# Nanobody replacements against UbiE

The target is ubiquinone/menaquinone biosynthesis C-methyltransferase UbiE from Methanobacteriaceae, possibly a single domain of it.

Target sequence: MQDIPYPDNTFDLIYNSHVLEHVPDDIKAMNELYRVVKPYNGKIVIMVPILKEETLEKEEYNTPELRSKYYGQFDHLRAYGKDFSERLKSVGFNVEVVSKDNLINKDEIKKHGRINDEIYVCTKTE

Starting nanobody, numbered sequentially along the chain: QVQLVESGGGSVQAGGSLRLSCAASGSTDSIQIVGWFRQAPGKEREGVAALIVEIGFPYYADSVKGRFTVSLDNAKNTVYLQMNSLKPEDTALYYCAASKNGFILGRNPEPYAYWGQGTQVTVSA

This is the structural model for those sequences.
């Protein structure tokens, strides 16, 4: 994820669900997503758990037990907060935050764990 | 391990509507994106719409945006392509395709591992 083996401006659509919280350097991964998505009409659709008011990532939380306690799952490397859209903007994305309910209209959409996550639709102009 | 069957094609006059169905069976839980493609005689196959199935997020080619709508009926494991305001240039063989990969080249069929046999749409002037 931190080194995507594709050229700049390659993809029209990227779906990235529950990946970034497991990546050692999420900013590097976001920069790679920015690099490979097409400008203007290209879209990256991202979902991550939002567990905090502000993103929590500390080197001392480095055991499965501490990660379960502070990050909510033993293999998470951080717990994202409500500042997640600002992290995406910091690498250059335009970000639209979309509620799952607004995107999917009440029908029997495939339920993957009744996720309450916001959907982050990322684009670039360059 | 995934089978896709299209239906709903046919002939219609310009300005009319058709709804295509793509029924999926087999190990469908691994599918992340379903795409609709079309191929007119003498032309390359092109992607016209895609759906991120987990969340129902649609993506459309500019040539069909506002006229075509993609949707999912989870209970039937079926993806639909509603085609409105049809034009003679929409005449083509329409395919559904499925991908386990979240990285999609919208016009390029290569990321899609599973394909239906196609259904013909003919739009007369």
């Amino acid at each position: 994820m931190q080194d995507i083996p594709y050229p700049d401006n390659t993809f029209d659509l990227i779906y990235n669900s529950h990946v970034l919280e497991h990546v050692p350097d999420d900013i590097k991964a976001m920069n790679e997503l920015y690099r490979v998505v097409k400008p203007y009409n290209g879209k990256i659709v991202i979902m991550v758990p939002i567990l905090k008011e502000e993103t929590l990532e500390k080197e001392e939380y480095n055991t499965p037990e501490l990660r379960s306690k502070y990050y909510g799952q033993f293999d998470h490397l951080r717990a994202y907060g409500k500042d997640f859209s600002e992290r995406l903007k910091s690498v250059g994305f335009n970000v639209e935050v979309v509620s799952k309910d607004n995107l999917i209209n009440k029908d029997e959409i495939k339920k993957h764990g009744r996720i309450n996550d916001e959907i982050y639709v990322c684009t670039k102009t360059e | 391990q995934v089978q896709l069957v299209e239906s709903g094609g046919g002939s219609v006059q310009a300005g009319g509507s058709l709804r295509l169905s793509c029924a999926a069976s087999g190990s469908t839980d691994s599918i992340q994106i379903v795409g609709w493609f079309r191929q007119a005689p003498g032309k390359e196959r092109e992607g016209v719409a895609a759906l991120i199935v987990e969340i129902g997020f649609p993506y459309y080619a500019d040539s069909v945006k506002g006229r075509f709508t993609v949707s999912l009926d989870n209970a039937k494991n079926t993806v639909y392509l509603q085609m409105n305001s049809l034009k003679p240039e929409d005449t083509a063989l329409y395919y559904c395709a499925a991908s386990k990969n979240g990285f999609i080249l919208g016009r390029n069929p290569e990321p899609y591992a599973y394909w239906g046999q196609g259904t013909q749409v003919t739009v007369s002037a």

All structures and binding changes here are computed predictions, not measurements.

## L105→R

When L105→R is introduced, the predicted complex is tighter. Both side chains at this CDR3 position pack against target loop residues T10 and F11. Elsewhere, binder Y59 gains a hydrogen bond to target D12, and binder E110 gains one to target Y6. Arginine may suit this spot by keeping the packing while offering a polar tip to water. This candidate becomes the best design so far.

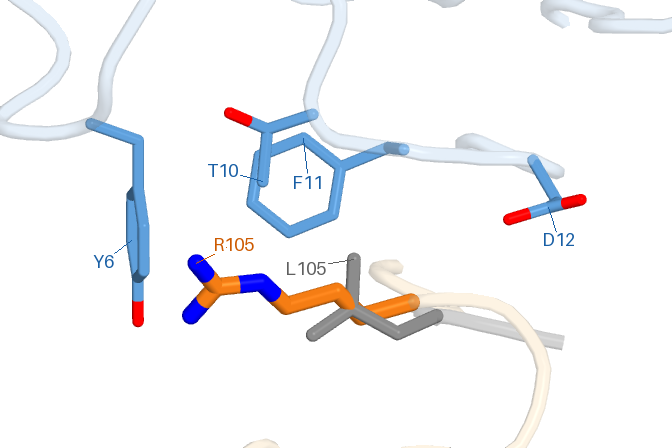
L105→R beside target T10, F11 and D12, with the old side chain gray, the new one orange and target residues blue. The close-ups each come from a single predicted structure, whose polar contacts are dashed; the text goes by what most predictions agree on, which may be fewer bonds.

## Q32→S + I52→W + G102→V + G106→E

Introducing these replacements is expected to lower binding sharply, and no reliable pose emerges. Beforehand, binder Q32 grazes target Y15, and I52 in CDR2 rests on target strand residues L13, Y15 and V45. The backbones of binder G102 and G106 hydrogen-bond to target Y15 and D12. Added bulk could crowd these sites, but no single replacement can be blamed.

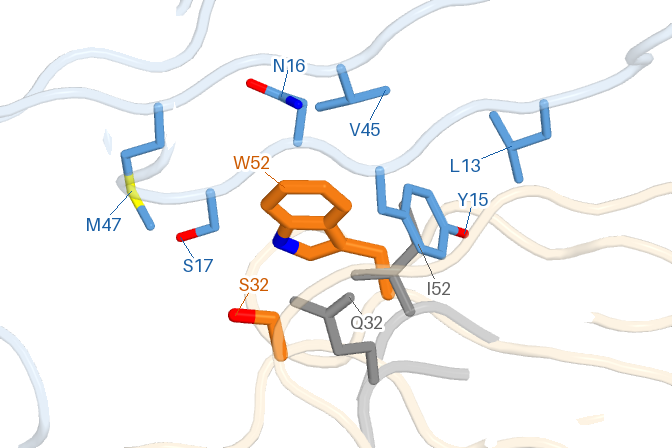
I52→W and Q32→S near target L13, Y15 and V45.

## I52→M

I52→M greatly weakens predicted binding. Methionine reaches the same target residues, L13, Y15 and V45. Binder F57 loses target V45 and binder Y59 loses its bond to target D12, although binder E54 gains one to target S17. These shifts hardly explain so large a drop. Isoleucine's compact, branched shape may fit the strand surface better than a flexible chain does.

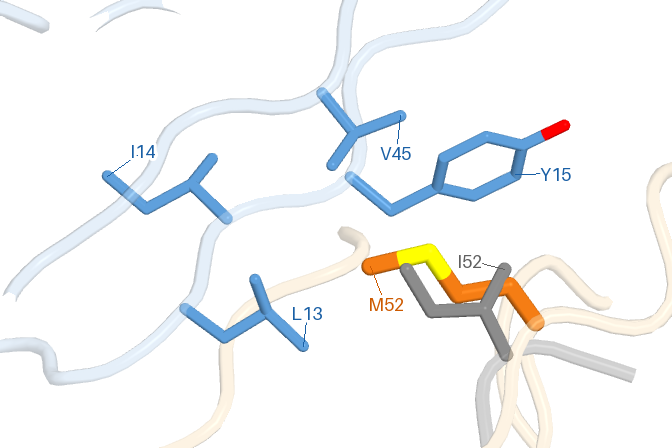
I52→M against target L13, Y15 and V45.

## I55→V

What I55→V produces is essentially unaltered predicted binding. The smaller CDR2 side chain still packs on target Y15 and I119, and also touches target K100. Binder E110 loses its bond to target Y6, while binder F103 adds packing on target M1 and L33. Either branched hydrophobic residue seems adequate, and I55 stays.

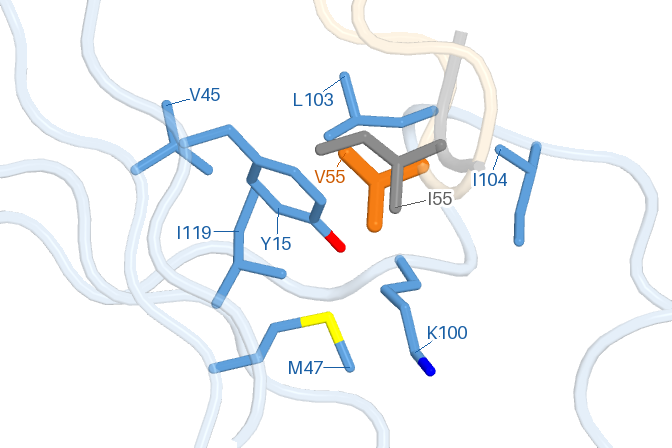
I55→V among target Y15, K100 and I119.

## R105→S

The variant R105→S is predicted to be neutral for binding. Serine trades arginine's packing on target T10 and F11 for a hydrogen bond to the T10 backbone. Neither length nor positive charge appears necessary, which suggests that polarity is the useful property. R105 is retained.

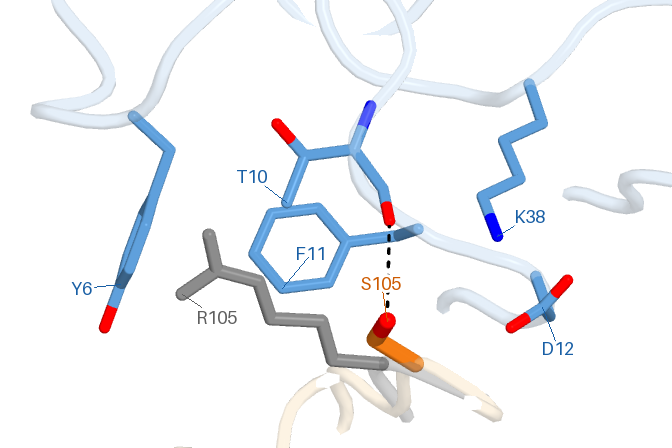
R105→S beside target T10 and F11.

## E54→S + I55→L + Y59→M + G102→L

When this set is introduced, the modelled complex is much weaker and has no dependable pose. In the best design so far, binder E54 and Y59 hydrogen-bond to target Y15 and D12, and binder I55 packs on target Y15 and I119. The set alters all of these side chains and adds bulk at binder G102, where the backbone pairs with target Y15. Their separate effects are unresolved.

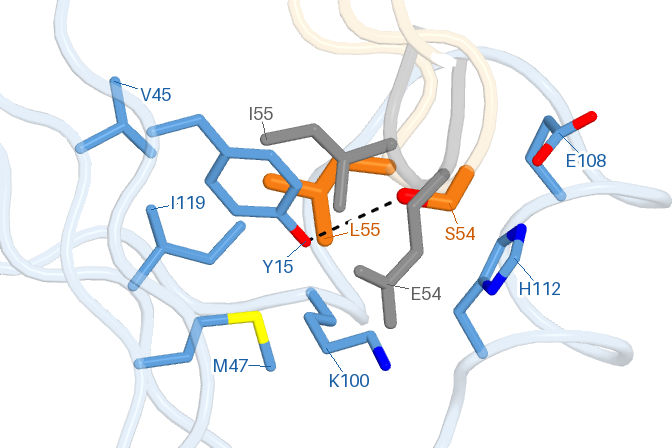
I55→L and E54→S near target Y15, M47 and I119.

## I52→W + E54→F + F103→L + I104→Y

Introducing this combination is predicted to lower binding severely, leaving the nanobody's placement uncertain. Binder I52 and E54 originally meet target Y15, F103 packs on target F11 and I14, and I104 pairs its backbone with target D12 and L13. The new aromatic rings may not fit against the strands, and phenylalanine cannot make the side-chain hydrogen bond of E54. Either explanation remains a guess.

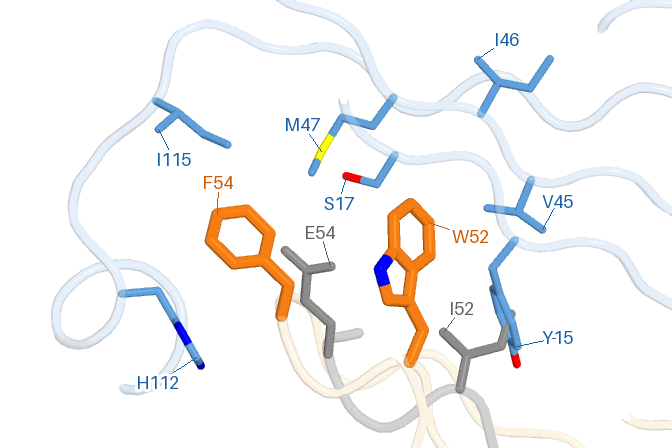
E54→F and I52→W near target Y15, S17 and V45.

## G102→Q

G102→Q weakens predicted binding. This CDR3 position keeps its backbone hydrogen bond to target Y15, and glutamine adds packing on that residue. However, binder E54 stops packing on target Y15, and binder F57 and I104 lose their packing on target L13. The added side chain may disturb how its neighbors sit, so G102 stays.

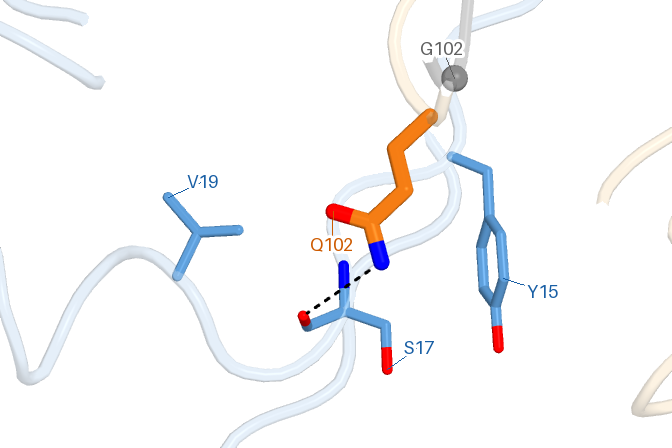
G102→Q beside target Y15, S17 and V19.

## G102→M

What G102→M produces in the model is weaker binding. Like glutamine, methionine preserves the backbone bond and packs on target Y15, while binder F57 shifts from target L13 to V121. A hydrophobic side chain also carries a cost, so glutamine's polarity is unlikely to be the whole problem.

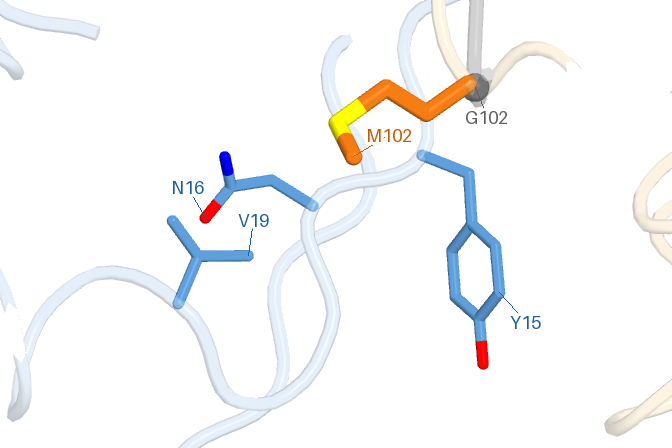
G102→M beside target Y15, N16 and V19.

## G102→A

The variant G102→A is computed to be destabilizing for binding. Alanine also keeps the backbone bond and touches target Y15, and binder F57 again leaves target L13. Since even a methyl group is unfavorable, the position probably needs glycine's close approach or its backbone freedom.

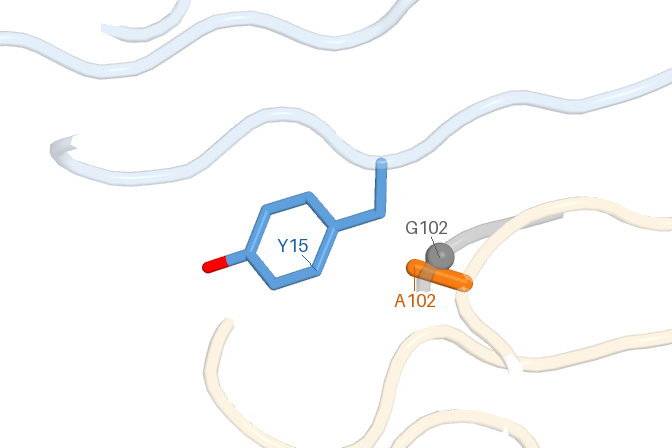
G102→A next to target Y15.

## Y59→N

When Y59→N is introduced, the predicted complex is about as stable as before. Tyrosine in CDR2 packs on target D12 and hydrogen-bonds to it, whereas the shorter asparagine only brushes target L13. The bond from binder E110 to target Y6 also disappears. Both hydrogen bonds that appeared with R105 thus look dispensable. Y59 is kept.

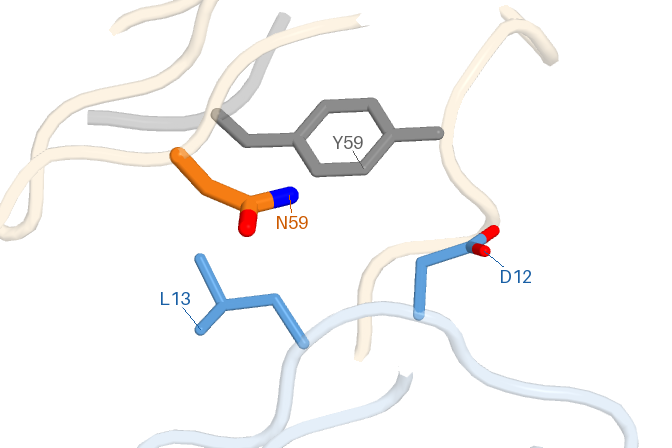
Y59→N near target D12 and L13.

## I52→P + I55→L + G102→D + E110→Q

Introducing this group is expected to lower binding drastically, with no trustworthy pose. It changes the hydrophobic contacts of binder I52 and I55 around target Y15, the glycine that pairs with Y15, and the glutamate that bonds to target Y6. Positions 52 and 102 are each sensitive alone, making them plausible causes, though this candidate isolates neither.

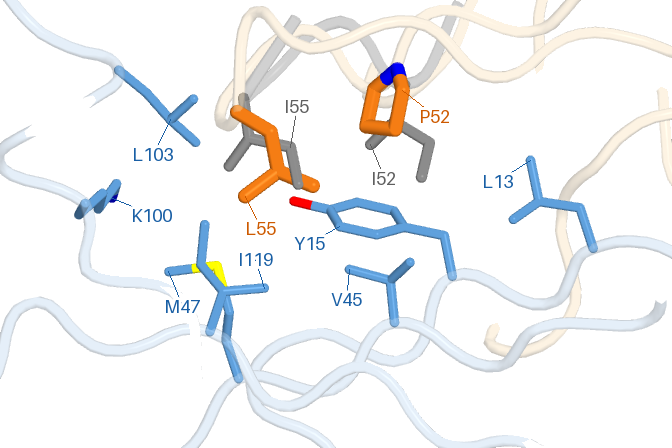
I55→L and I52→P near target L13, Y15, V45 and I119.

## R105→I

R105→I weakens predicted binding. Isoleucine keeps the contact with target F11 but loses T10. The pose shifts, and binder G102 loses its backbone bond to target Y15. Arginine and serine both fare better than leucine or isoleucine, consistent with a preference for a polar residue beside this target loop.

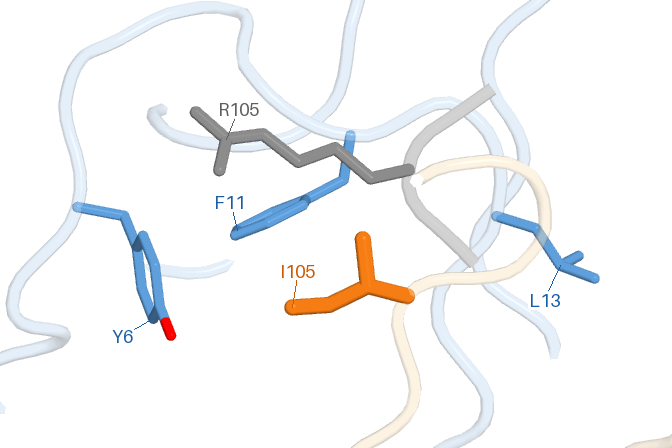
R105→I near target Y6, F11 and L13, with the old binder laid onto the new pose.

## Q32→L + I55→V + N108→D + E110→D

What these replacements produce is little change in predicted binding. Binder L32 packs on target Y15, which glutamine only skims, and V55 keeps target I119 but leaves Y15. Binder position 108 has no steady target contact either way, and the shorter D110 loses target Y6. Gains and losses may cancel, or these contacts may matter little. None of the replacements is carried forward.

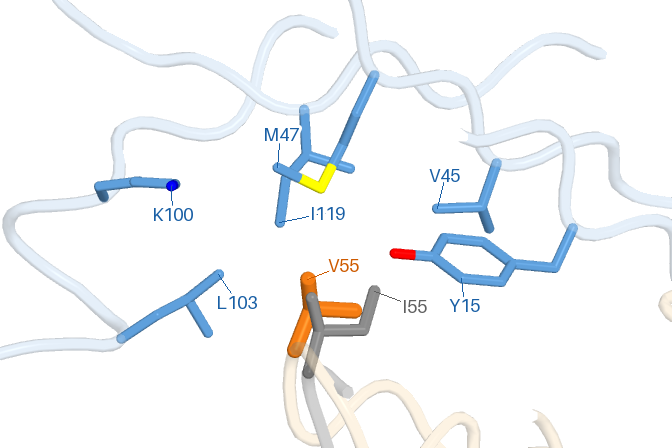
I55→V near target Y15, M47 and I119.

## V53→P + N101→S + I104→V + G106→V

The variant V53→P + N101→S + I104→V + G106→V is predicted to be stabilizing for binding. Binder V104 preserves the backbone bonds to target D12 and L13 and the packing on L13. Binder V106 keeps its backbone bond to target D12 and adds packing there. Binder positions 53 and 101 make no steady target contact before or after.

Elsewhere, binder I33 gains target L13, and binder Y59 moves its hydrogen bond from target D12 to the N41 backbone. Valine favors an extended backbone and proline may stiffen CDR2, but the gain belongs to the set as a whole. This becomes the best design so far.

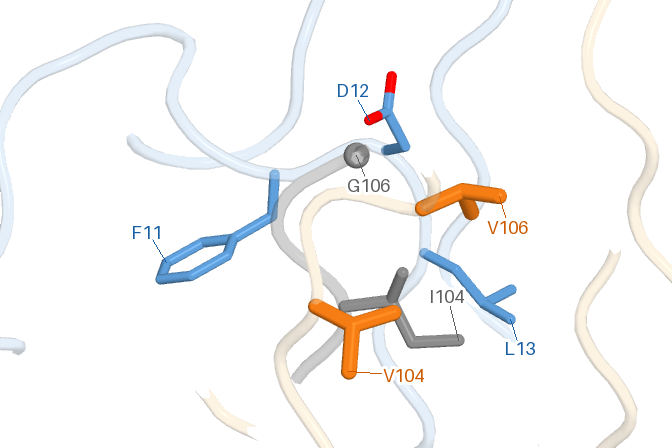
I104→V and G106→V along target F11, D12 and L13.

## F103→D

When F103→D is introduced, the predicted complex is weaker. The CDR3 phenylalanine sits among target M1, I4, F11, I14 and L33, while aspartate reaches only F11 and I14. A short, charged side chain probably underfills this hydrophobic pocket and is costly to bury. F103 stays.

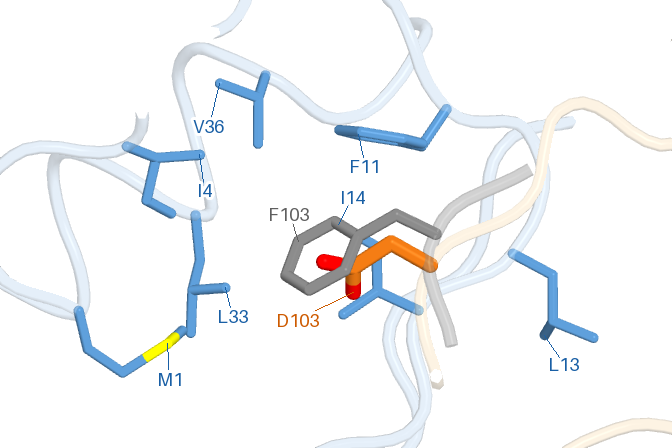
F103→D among target M1, I4, F11, I14 and L33.

## The final design

The best design overall carries V53→P + N101→S + I104→V + L105→R + G106→V. It has a confidently modelled interface and is predicted to bind far better than the starting nanobody.

Final sequence: QVQLVESGGGSVQAGGSLRLSCAASGSTDSIQIVGWFRQAPGKEREGVAALIPEIGFPYYADSVKGRFTVSLDNAKNTVYLQMNSLKPEDTALYYCAASKSGFVRVRNPEPYAYWGQGTQVTVSA

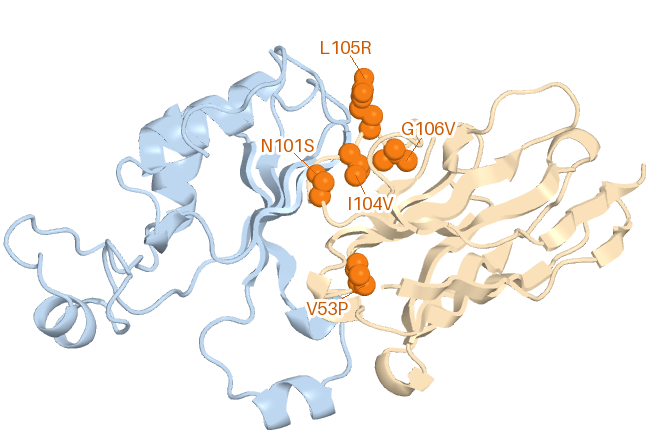
The final complex, with the target pale blue, the binder pale orange and side chains that differ from the start as orange spheres.

## What this target wants from a binder

The predictions favor a CDR3 whose backbone, at positions 102, 104 and 106, hydrogen-bonds along the target strand from D12 to Y15. Glycine is preferred at binder 102, and a large hydrophobic residue such as phenylalanine at 103 fills the neighboring pocket. Position 105 does better polar, as arginine or serine. Valines at 104 and 106 are favored in combination with P53 and S101.

In CDR2, the predictions favor isoleucine at 52 against target L13, Y15 and V45, and either isoleucine or valine at 55 near target I119. Binder E54 bonds to target Y15 and F57 covers target K43, V45 and V121, though neither is tested alone. The side-chain hydrogen bonds of binder Y59 and E110 appear optional.

The modelled results argue against adding a side chain at binder 102, methionine at 52, aspartate at 103, and leucine or isoleucine at 105. Every combination that changes position 52 or 102 loses a reliable pose.